Reshaping a nanobody against a bacterial monooxygenase

The target is an antibiotic biosynthesis monooxygenase from Propionibacteriales, possibly a single domain of it: MEGHGIVLFVSFTARPGRAQDLQEELLALSEASLREPGCHAYLVHADLEDESRVWLYEHWASEEALHEHDQTAHVAAFVAKLPKLTEAGFDRWETALVRPD

The starting binder is a nanobody: EVQLQASGGGFVQPGGSLRLSCAASGYTGSIFLMGWFRQAPGKEREFVSAISTRGGPATYYADSVKGRFTISRDNSKNTVYLQMNSLRAEDTATYYCAPLGGWFSSSSTERYDYWGQGTQVTVSS

The two are predicted to dock like this:
């Protein structure tokens, strides 16, 4: 698999009563992240069964692009808010696309 | 699972310095963001600082500690450090380390049991 970059699936569990706040902060983070040159996708998904769960789908051009993203002010601002929004931070899975044929 | 041990607390005068350590053991390979938190009596736990464990380090700080605290890591020892300078009375708290991100099995509010005992920092004349 060459040249496809890195896809992240991320799961957050919001503190009680904070799911909408978490979604709003993730949407702001998404808007800023989509302006980064190496960002192909940054999508916020609400879990259909567990209202406290919010999913994030990210697609980065490369490990370097992801590393540059981690250095941004908008990521730093979001990380500082995590303890108020979630009980245990987040889970993240790094993946690569498996292509048909 | 993962066990985290915070240490290095103590008594210091205002303006003094301390260095905290957070040693990780057990299954640590999936942890990519480690954090320091603190809790004073009668207050909620609050975020202090975080560092990525992979790649070139990304560091994060609460506004109240920026410029005074520095987070760092030694991946060969699975240890994260918090250098606390210019300490003030309001920094008095029990300090805890915990993972903020990584690959995990699903869990509820007790994931990792990461809050442990913490280490006490007391800044007083």
């Amino acid at each position: 698999m060459e040249g496809h970059g890195i896809v992240l699936f991320v799961s957050f569990t919001a503190r009680p009563g904070r799911a909408q706040d978490l979604q709003e902060e993730l949407l702001a983070l998404s808007e800023a992240s989509l302006r980064e040159p190496g960002c192909h996708a940054y999508l916020v998904h609400a879990d259909l069964e567990d209202e406290s769960r919010v999913w994030l789908y990210e697609h980065w051009a490369s490990e370097e692009a992801l590393h540059e993203h981690d250095q941004t002010a908008h990521v730093a601002a979001f990380v500082a808010k995590l303890p108020k929004l979630t009980e245990a931070g987040f889970d993240r899975w790094e993946t690569a696309l498996v292509r048909p044929d | 699972e993962v066990q985290l041990q915070a240490s290095g607390g103590g008594f210091v005068q205002p303006g003094g310095s301390l260095r905290l350590s957070c040693a990780a053991s057990g299954y640590t390979g999936s942890i990519f963001l480690m954090g320091w938190f603190r809790q004073a009596p009668g207050k909620e736990r609050e975020f202090v600082s975080a560092i990525s464990t992979r790649g070139g380090p990304a560091t994060y700080y609460a506004d109240s500690v920026k410029g005074r605290f520095t987070i760092s890591r030694d991946n060969s020892k699975n240890t994260v450090y918090l250098q606390m300078n210019s300490l003030r009375a309001e920094d008095t708290a029990t300090y805890y380390c915990a993972p903020l991100g990584g690959w995990f099995s699903s869990s509820s509010t007790e994931r990792y049991d990461y809050w442990g005992q913490g280490t006490q920092v007391t800044v007083s004349s």

The site has a helical side, spanning target E64 to P83, and a strand, F90 to E94, with loop residues A88 and G89 leading into it. Residues are numbered sequentially along each chain, with no antibody scheme. Every structure and binding effect here is a model's prediction, and none is an experimental finding.

At the outset, binder framework residues F37, F47 and Y60 cover the helical side, while A58 in CDR2 rests against target D70. In CDR1, F32 leans on target R92 and L33 on F90. CDR3 follows the strand: L100 and G102 hydrogen-bond backbone to backbone with F90, W103 meets W93, and F104 meets D91. Each candidate makes two binder swaps in the current lead, initially this starting design, and is compared with it.

Problem: Give a verdict on L100->R and G102->E in CDR3: is predicted binding tighter, looser or the same?

Solution: Looser. Both original residues pair with the backbone of target F90, and the candidate cannot be placed reliably. Arginine may suit the nonpolar surroundings of position 100 poorly, and glutamate may repel target D91.

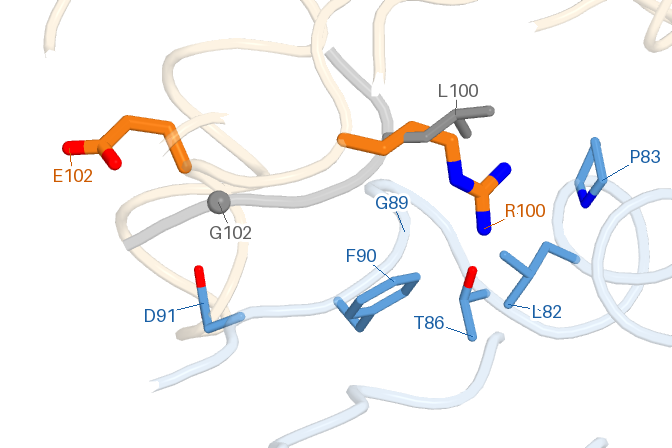
L100->R and G102->E overlaid on the earlier pose near target F90 and D91, with old side chains gray, new ones orange and target residues blue. In every panel, a dashed line is a polar contact in that particular model; some don't hold up in repeat predictions, and the text doesn't count them.

Problem: What are F32->W in CDR1 and R111->K in CDR3 likely to do to binding?

Solution: Likely nothing, and the lead stays. F32 lies against target R92, while R111 only grazes A88. The swaps preserve aromatic character and charge respectively, but the new pose is too uncertain to say whether those contacts survive.

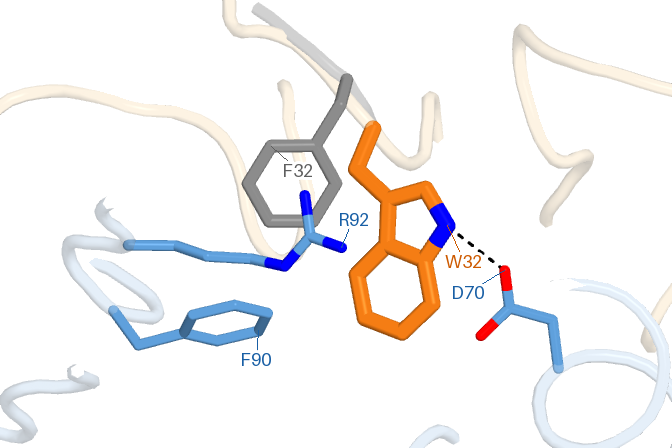
F32->W with target D70, F90 and R92.

Problem: Classify L33->E in CDR1 with G101->A in CDR3: predicted to be affinity-enhancing, affinity-reducing or neutral?

Solution: Affinity-reducing. L33 sits against target F90, which G101 brushes. No dependable pose emerges, though a carboxylate is plausibly a poor substitute for leucine beside an aromatic ring.

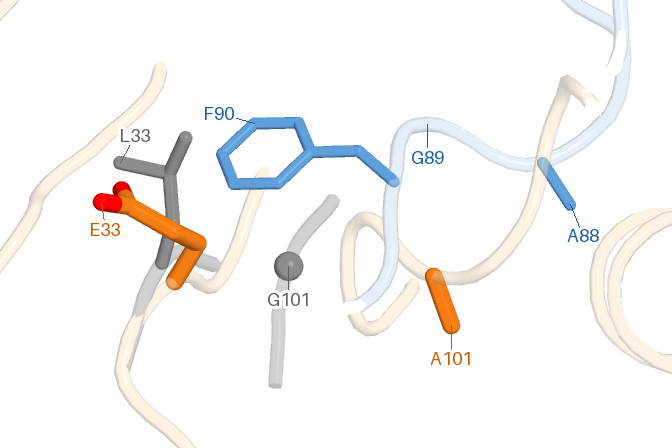
G101->A and L33->E overlaid on the earlier pose, with target A88, G89 and F90.

Problem: Would G101->K and T109->M in CDR3 be expected to help or hurt the interaction?

Solution: Hurt. G101 and T109 make only glancing contact with target F90 and E87 respectively, and the candidate's placement is unresolved. Glycine may give the loop a shape that other residues struggle to adopt.

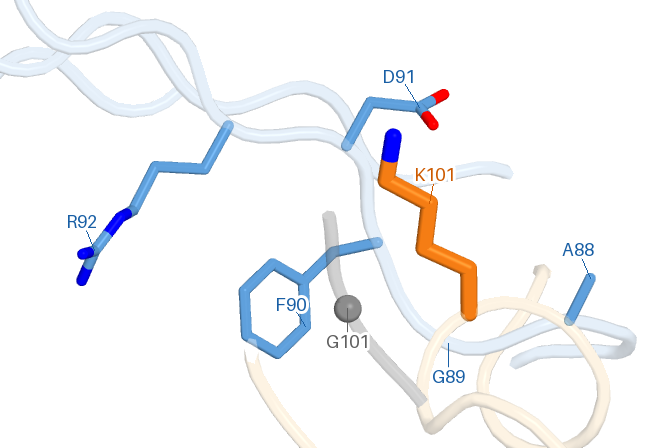
G101->K overlaid on the earlier pose, along target A88 to R92.

Problem: Do L33->F in CDR1 and Y114->R in CDR3 make predicted binding tighter, looser or the same?

Solution: Looser. Y114 has no lasting target contact, whereas L33 meets F90. Phenylalanine keeps position 33 nonpolar but may fit badly. Without a trustworthy pose, either swap could be responsible.

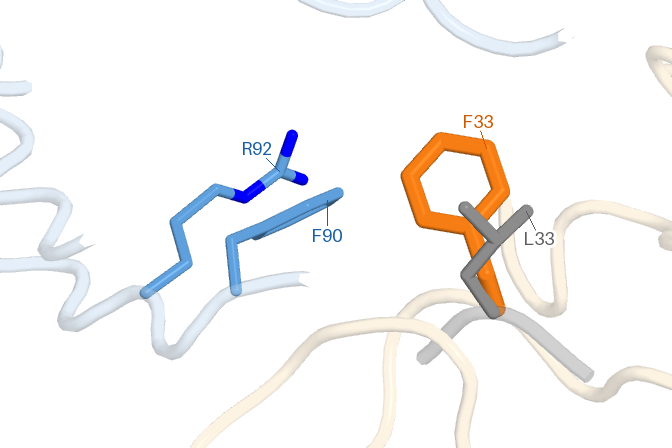
L33->F with target F90 and R92.

Problem: What is the likely effect on binding of L100->K and G101->I in CDR3?

Solution: They likely diminish it. The model cannot settle on a pose. Adding charge and a branched side chain where CDR3 pairs with target F90 may disturb that backbone alignment.

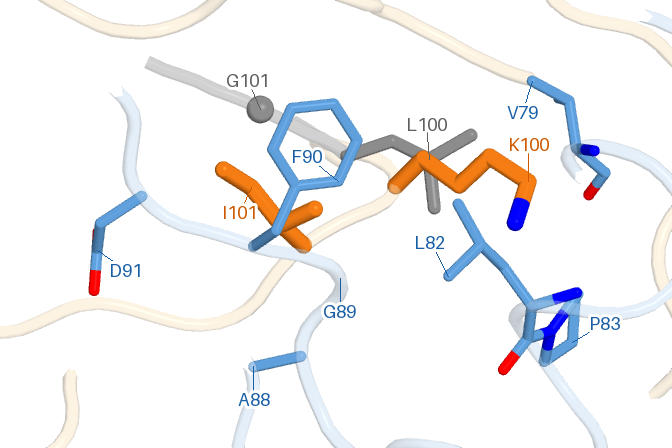
L100->K and G101->I overlaid on the earlier pose, near target L82, P83 and F90.

Problem: Is F32->Y in CDR1 with G102->R in CDR3 predicted to enhance affinity, reduce it or be neutral?

Solution: Enhance it, and this becomes the current lead. Y32 keeps the contact with target R92, adds F90, and hydrogen-bonds to D70 and R92. R102 retains the backbone pairing with F90, extends it to R92, bonds to the A88 backbone and forms a salt bridge with D91.

The pose shifts too, bringing binder W103 against target E94 and pairing the F104 backbone with R92. A new hydroxyl and a positive charge both seem to find partners, so the credit cannot be divided.

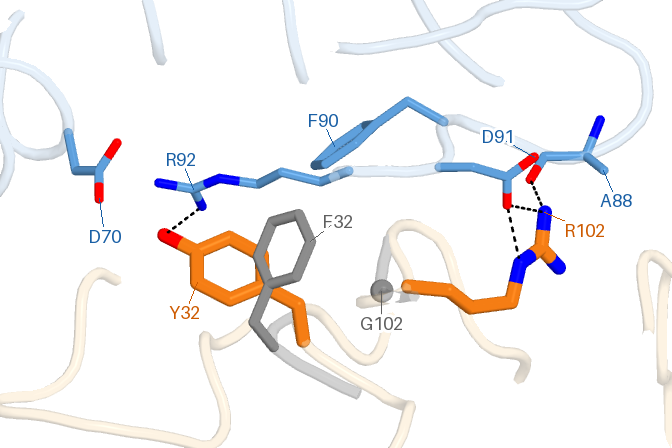
G102->R and F32->Y with target D70, A88, F90, D91 and R92.

Problem: In the model, would L33->E in CDR1 and G101->V in CDR3 help or hurt?

Solution: Hurt, and badly. The leucine contact and the glycine's light touch on target F90 give way to an uncertain pose. Charge at 33 and branching at 101 are both plausible culprits.

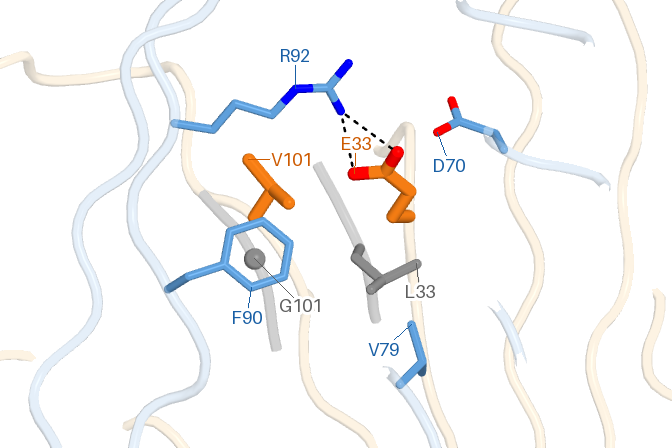
L33->E and G101->V with target D70, V79, F90 and R92.

Problem: Give a verdict on G56->R in CDR2 and F104->R in CDR3: tighter, looser or unchanged predicted binding?

Solution: Tighter, and both swaps carry forward. G56 only skims target H67, whereas R56 reaches a salt bridge with E68. R104 keeps phenylalanine's contacts with D91 and W93 and its backbone bond to R92, then adds a salt bridge to D91. Arginine's long stem and flat tip can apparently stand in for the ring while answering the acid.

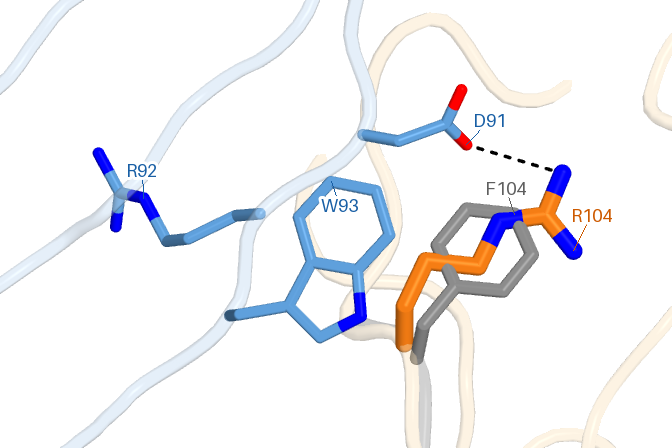
F104->R with target D91, R92 and W93.

Problem: What are R102->K and Y112->K in CDR3 likely to do to binding?

Solution: Likely diminish it. K102 keeps the backbone pairing with target F90 and R92 but loses the D91 salt bridge, despite its charge. K112 gives up tyrosine's contact with A88. Either loss could matter.

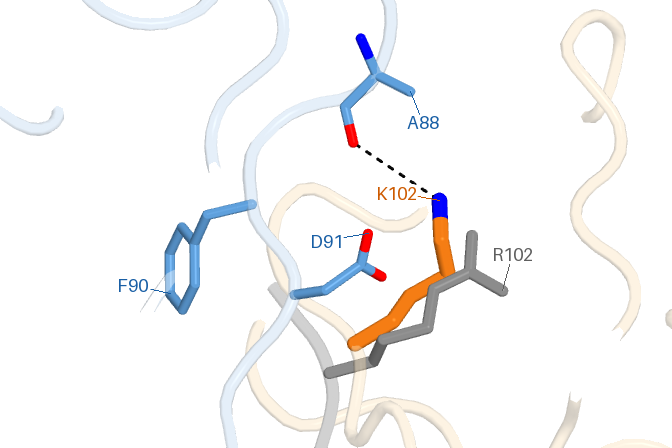
R102->K with target A88, F90 and D91.

Problem: How would you classify the predicted affinity effect of W103->R and R104->Y in CDR3?

Solution: Neutral, so the lead is unchanged. W103 rests against target R92, which R103 scarcely reaches, and binder F47 loses V79. Y104 drops the D91 salt bridge but stays against D91 and W93, keeps the R92 backbone bond and hydrogen-bonds through backbone to W93. Gains and losses may cancel.

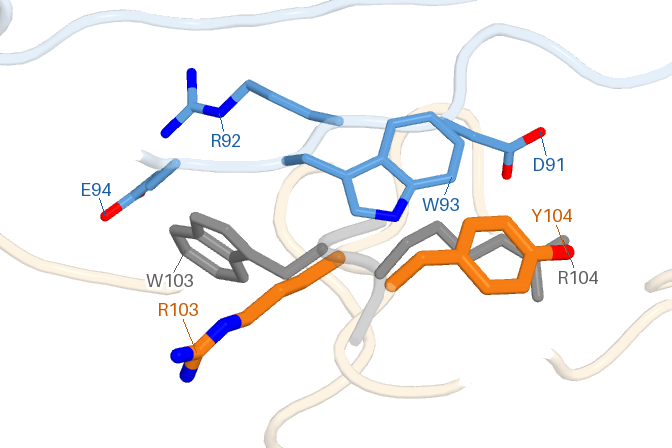
R104->Y and W103->R along target D91 to E94.

Problem: Are R56->K in CDR2 and S105->Y in CDR3 expected to help or hurt?

Solution: Neither, really, and the lead stands. K56 trades the salt bridge with target E68 for a faint touch on Q71. Y105 loses serine's marginal contact with W93. The E68 bridge therefore looks dispensable here.

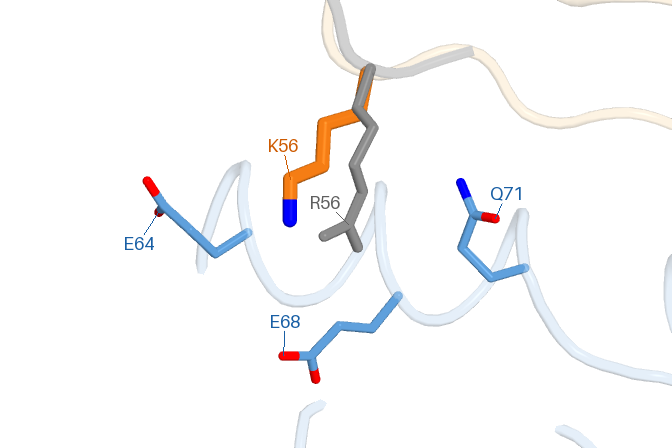
R56->K with target E64, E68 and Q71.

Problem: Tighter, looser or the same: what is predicted for L33->I in CDR1 with A58->Q in CDR2?

Solution: Much looser. In the lead, L33 nestles against target V79 and F90, and A58 against D70. The candidate has no reliable placement. Isoleucine branches closer to the backbone and glutamine needs more room, so either might spoil a close fit.

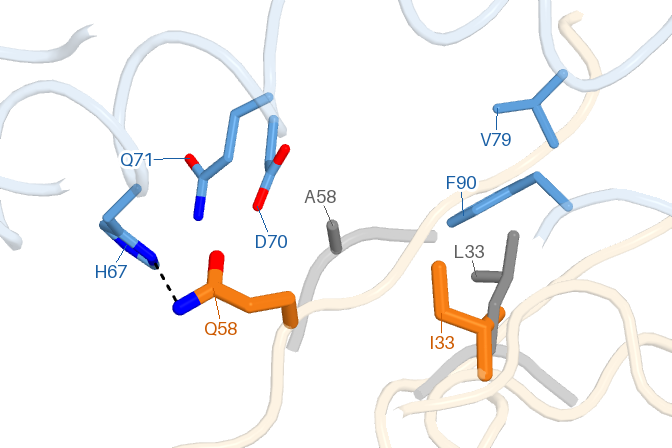
A58->Q and L33->I with target H67, D70, Q71, V79 and F90.

Problem: How are R102->W and W103->H in CDR3 likely to affect binding?

Solution: Likely very little, and neither is kept. W102 preserves the backbone pairing with target F90 and R92 but loses the D91 salt bridge, while H103 has less contact with R92. Binder Y32 loses its hydrogen bond to R92, and R56 its bridge to E68. Binder R111 now bridges to D91, which may compensate.

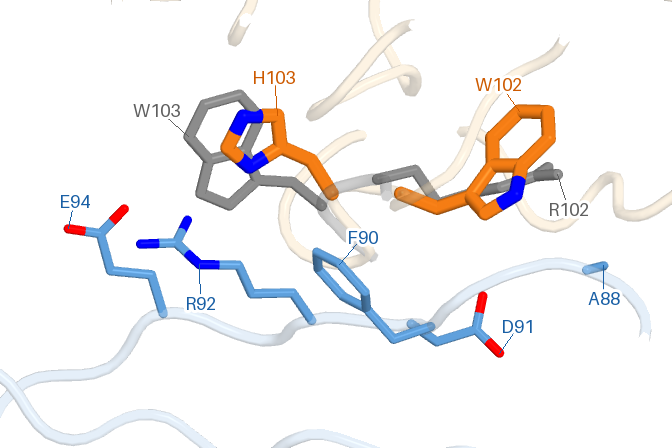
R102->W and W103->H with target A88, F90, D91, R92 and E94.

Problem: Classify R56->T in CDR2 with R104->L in CDR3: affinity-enhancing, affinity-reducing or neutral in the model?

Solution: Affinity-reducing. T56 lies against target H67 instead of bridging to E68. L104 still touches D91 and W93 and gains a backbone hydrogen bond involving W93, but loses the D91 bridge and the R92 backbone pairing. That pairing, which tyrosine retains, may be the more telling loss.

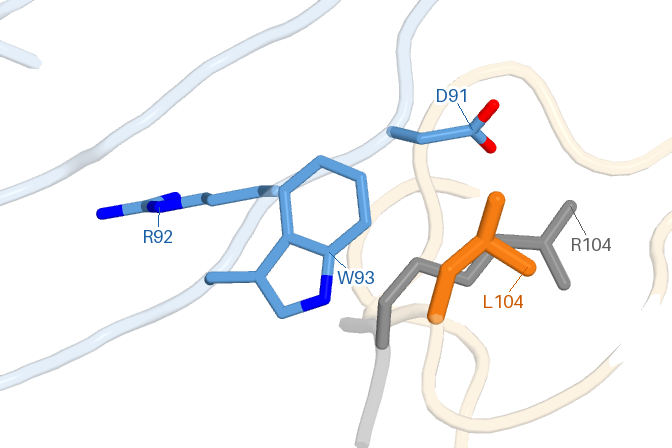
R104->L with target D91, R92 and W93.

Problem: Should we expect L33->R in CDR1 and R104->E in CDR3 to help or hurt?

Solution: Hurt, by a wide margin. The pose is unresolved, but the chemistry suggests two difficulties. A charge replaces the leucine against target V79 and F90, and an acid replaces the arginine that pairs with D91.

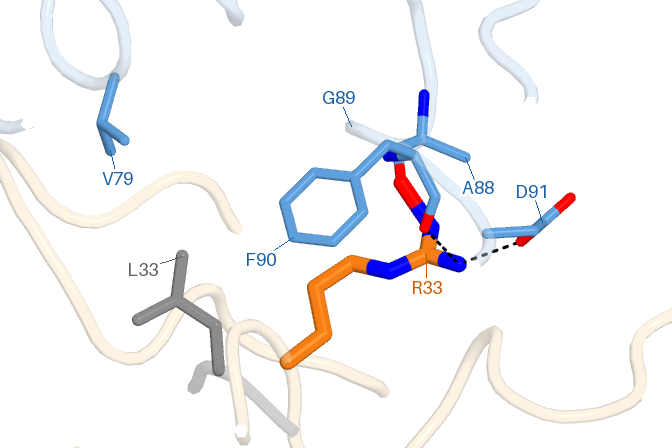
L33->R with target V79, F90 and D91.

Problem: What is the verdict on predicted binding for R104->N and Y112->V in CDR3?

Solution: Looser. The pose moves, N104 loses arginine's steady hold on target D91, R92 and W93, and V112 no longer reaches A88. Both side chains may be too short for these positions.

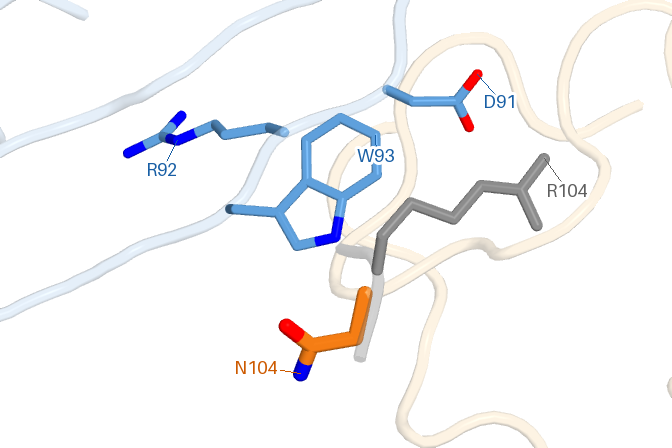
R104->N with target D91, R92 and W93.

Problem: What are S52->T in CDR2 and W103->R in CDR3 likely to do to binding?

Solution: Likely enhance it greatly, and this candidate takes the lead. S52 has no steady contact, and T52 just grazes target D70. R103 leaves tryptophan's place against R92 to lie along E94 and form a salt bridge. Binder L100 gains contact with P83, while Y32 loses F90 and its hydrogen bond to R92.

The E94 bridge is an attractive explanation, but it does not form when the same swap accompanies R104->Y. Its value may depend on R104 or T52.

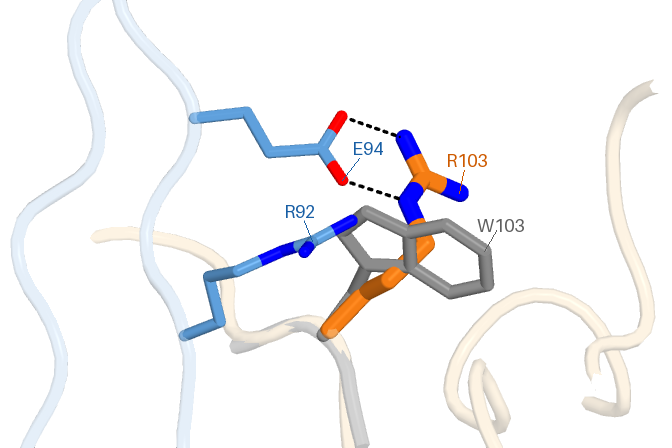
W103->R with target R92 and E94.

That last candidate is the best overall, predicted to bind far better than the start and with a confidently modelled interface. It carries F32->Y, S52->T, G56->R, G102->R, W103->R and F104->R: EVQLQASGGGFVQPGGSLRLSCAASGYTGSIYLMGWFRQAPGKEREFVSAITTRGRPATYYADSVKGRFTISRDNSKNTVYLQMNSLRAEDTATYYCAPLGRRRSSSSTERYDYWGQGTQVTVSS

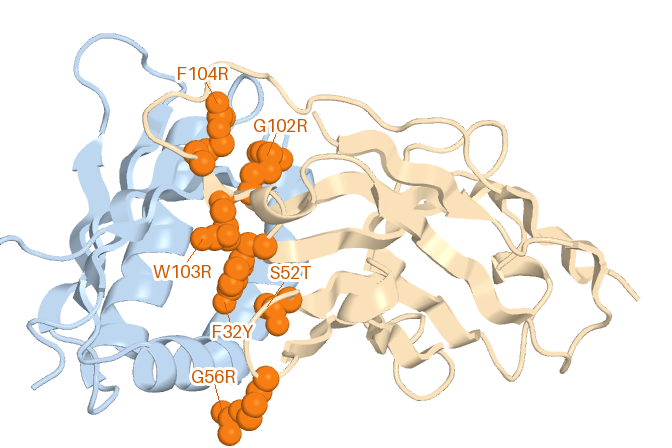
The final complex, with the target pale blue, the binder pale orange and side chains that differ from the start as orange spheres.

The predictions favor a binder that pairs its backbone with target F90 and R92, through positions 100, 102 and 104, and offers arginines to the surrounding acids. R102 and R104 meet D91, and R103 meets E94. R56 reaches E64 and E68, although lysine seems tolerable there. Large aromatics at 102 or 104 also hold level in the pairs tried. Tyrosine at 32 supplies a ring for target R92 and a hydrogen bond to D70.

The predictions also favor keeping the nonpolar cover: binder L33, F37, F47, Y60 and L100 over target V75, A76, V79, A80, L82, P83 and F90. Every candidate that replaces L33, A58, L100, G101 or Y112 fares worse, as does each with an acid at 102 or 104, or leucine or asparagine at 104. These are the changes to avoid, bearing in mind that each is seen only alongside a second swap.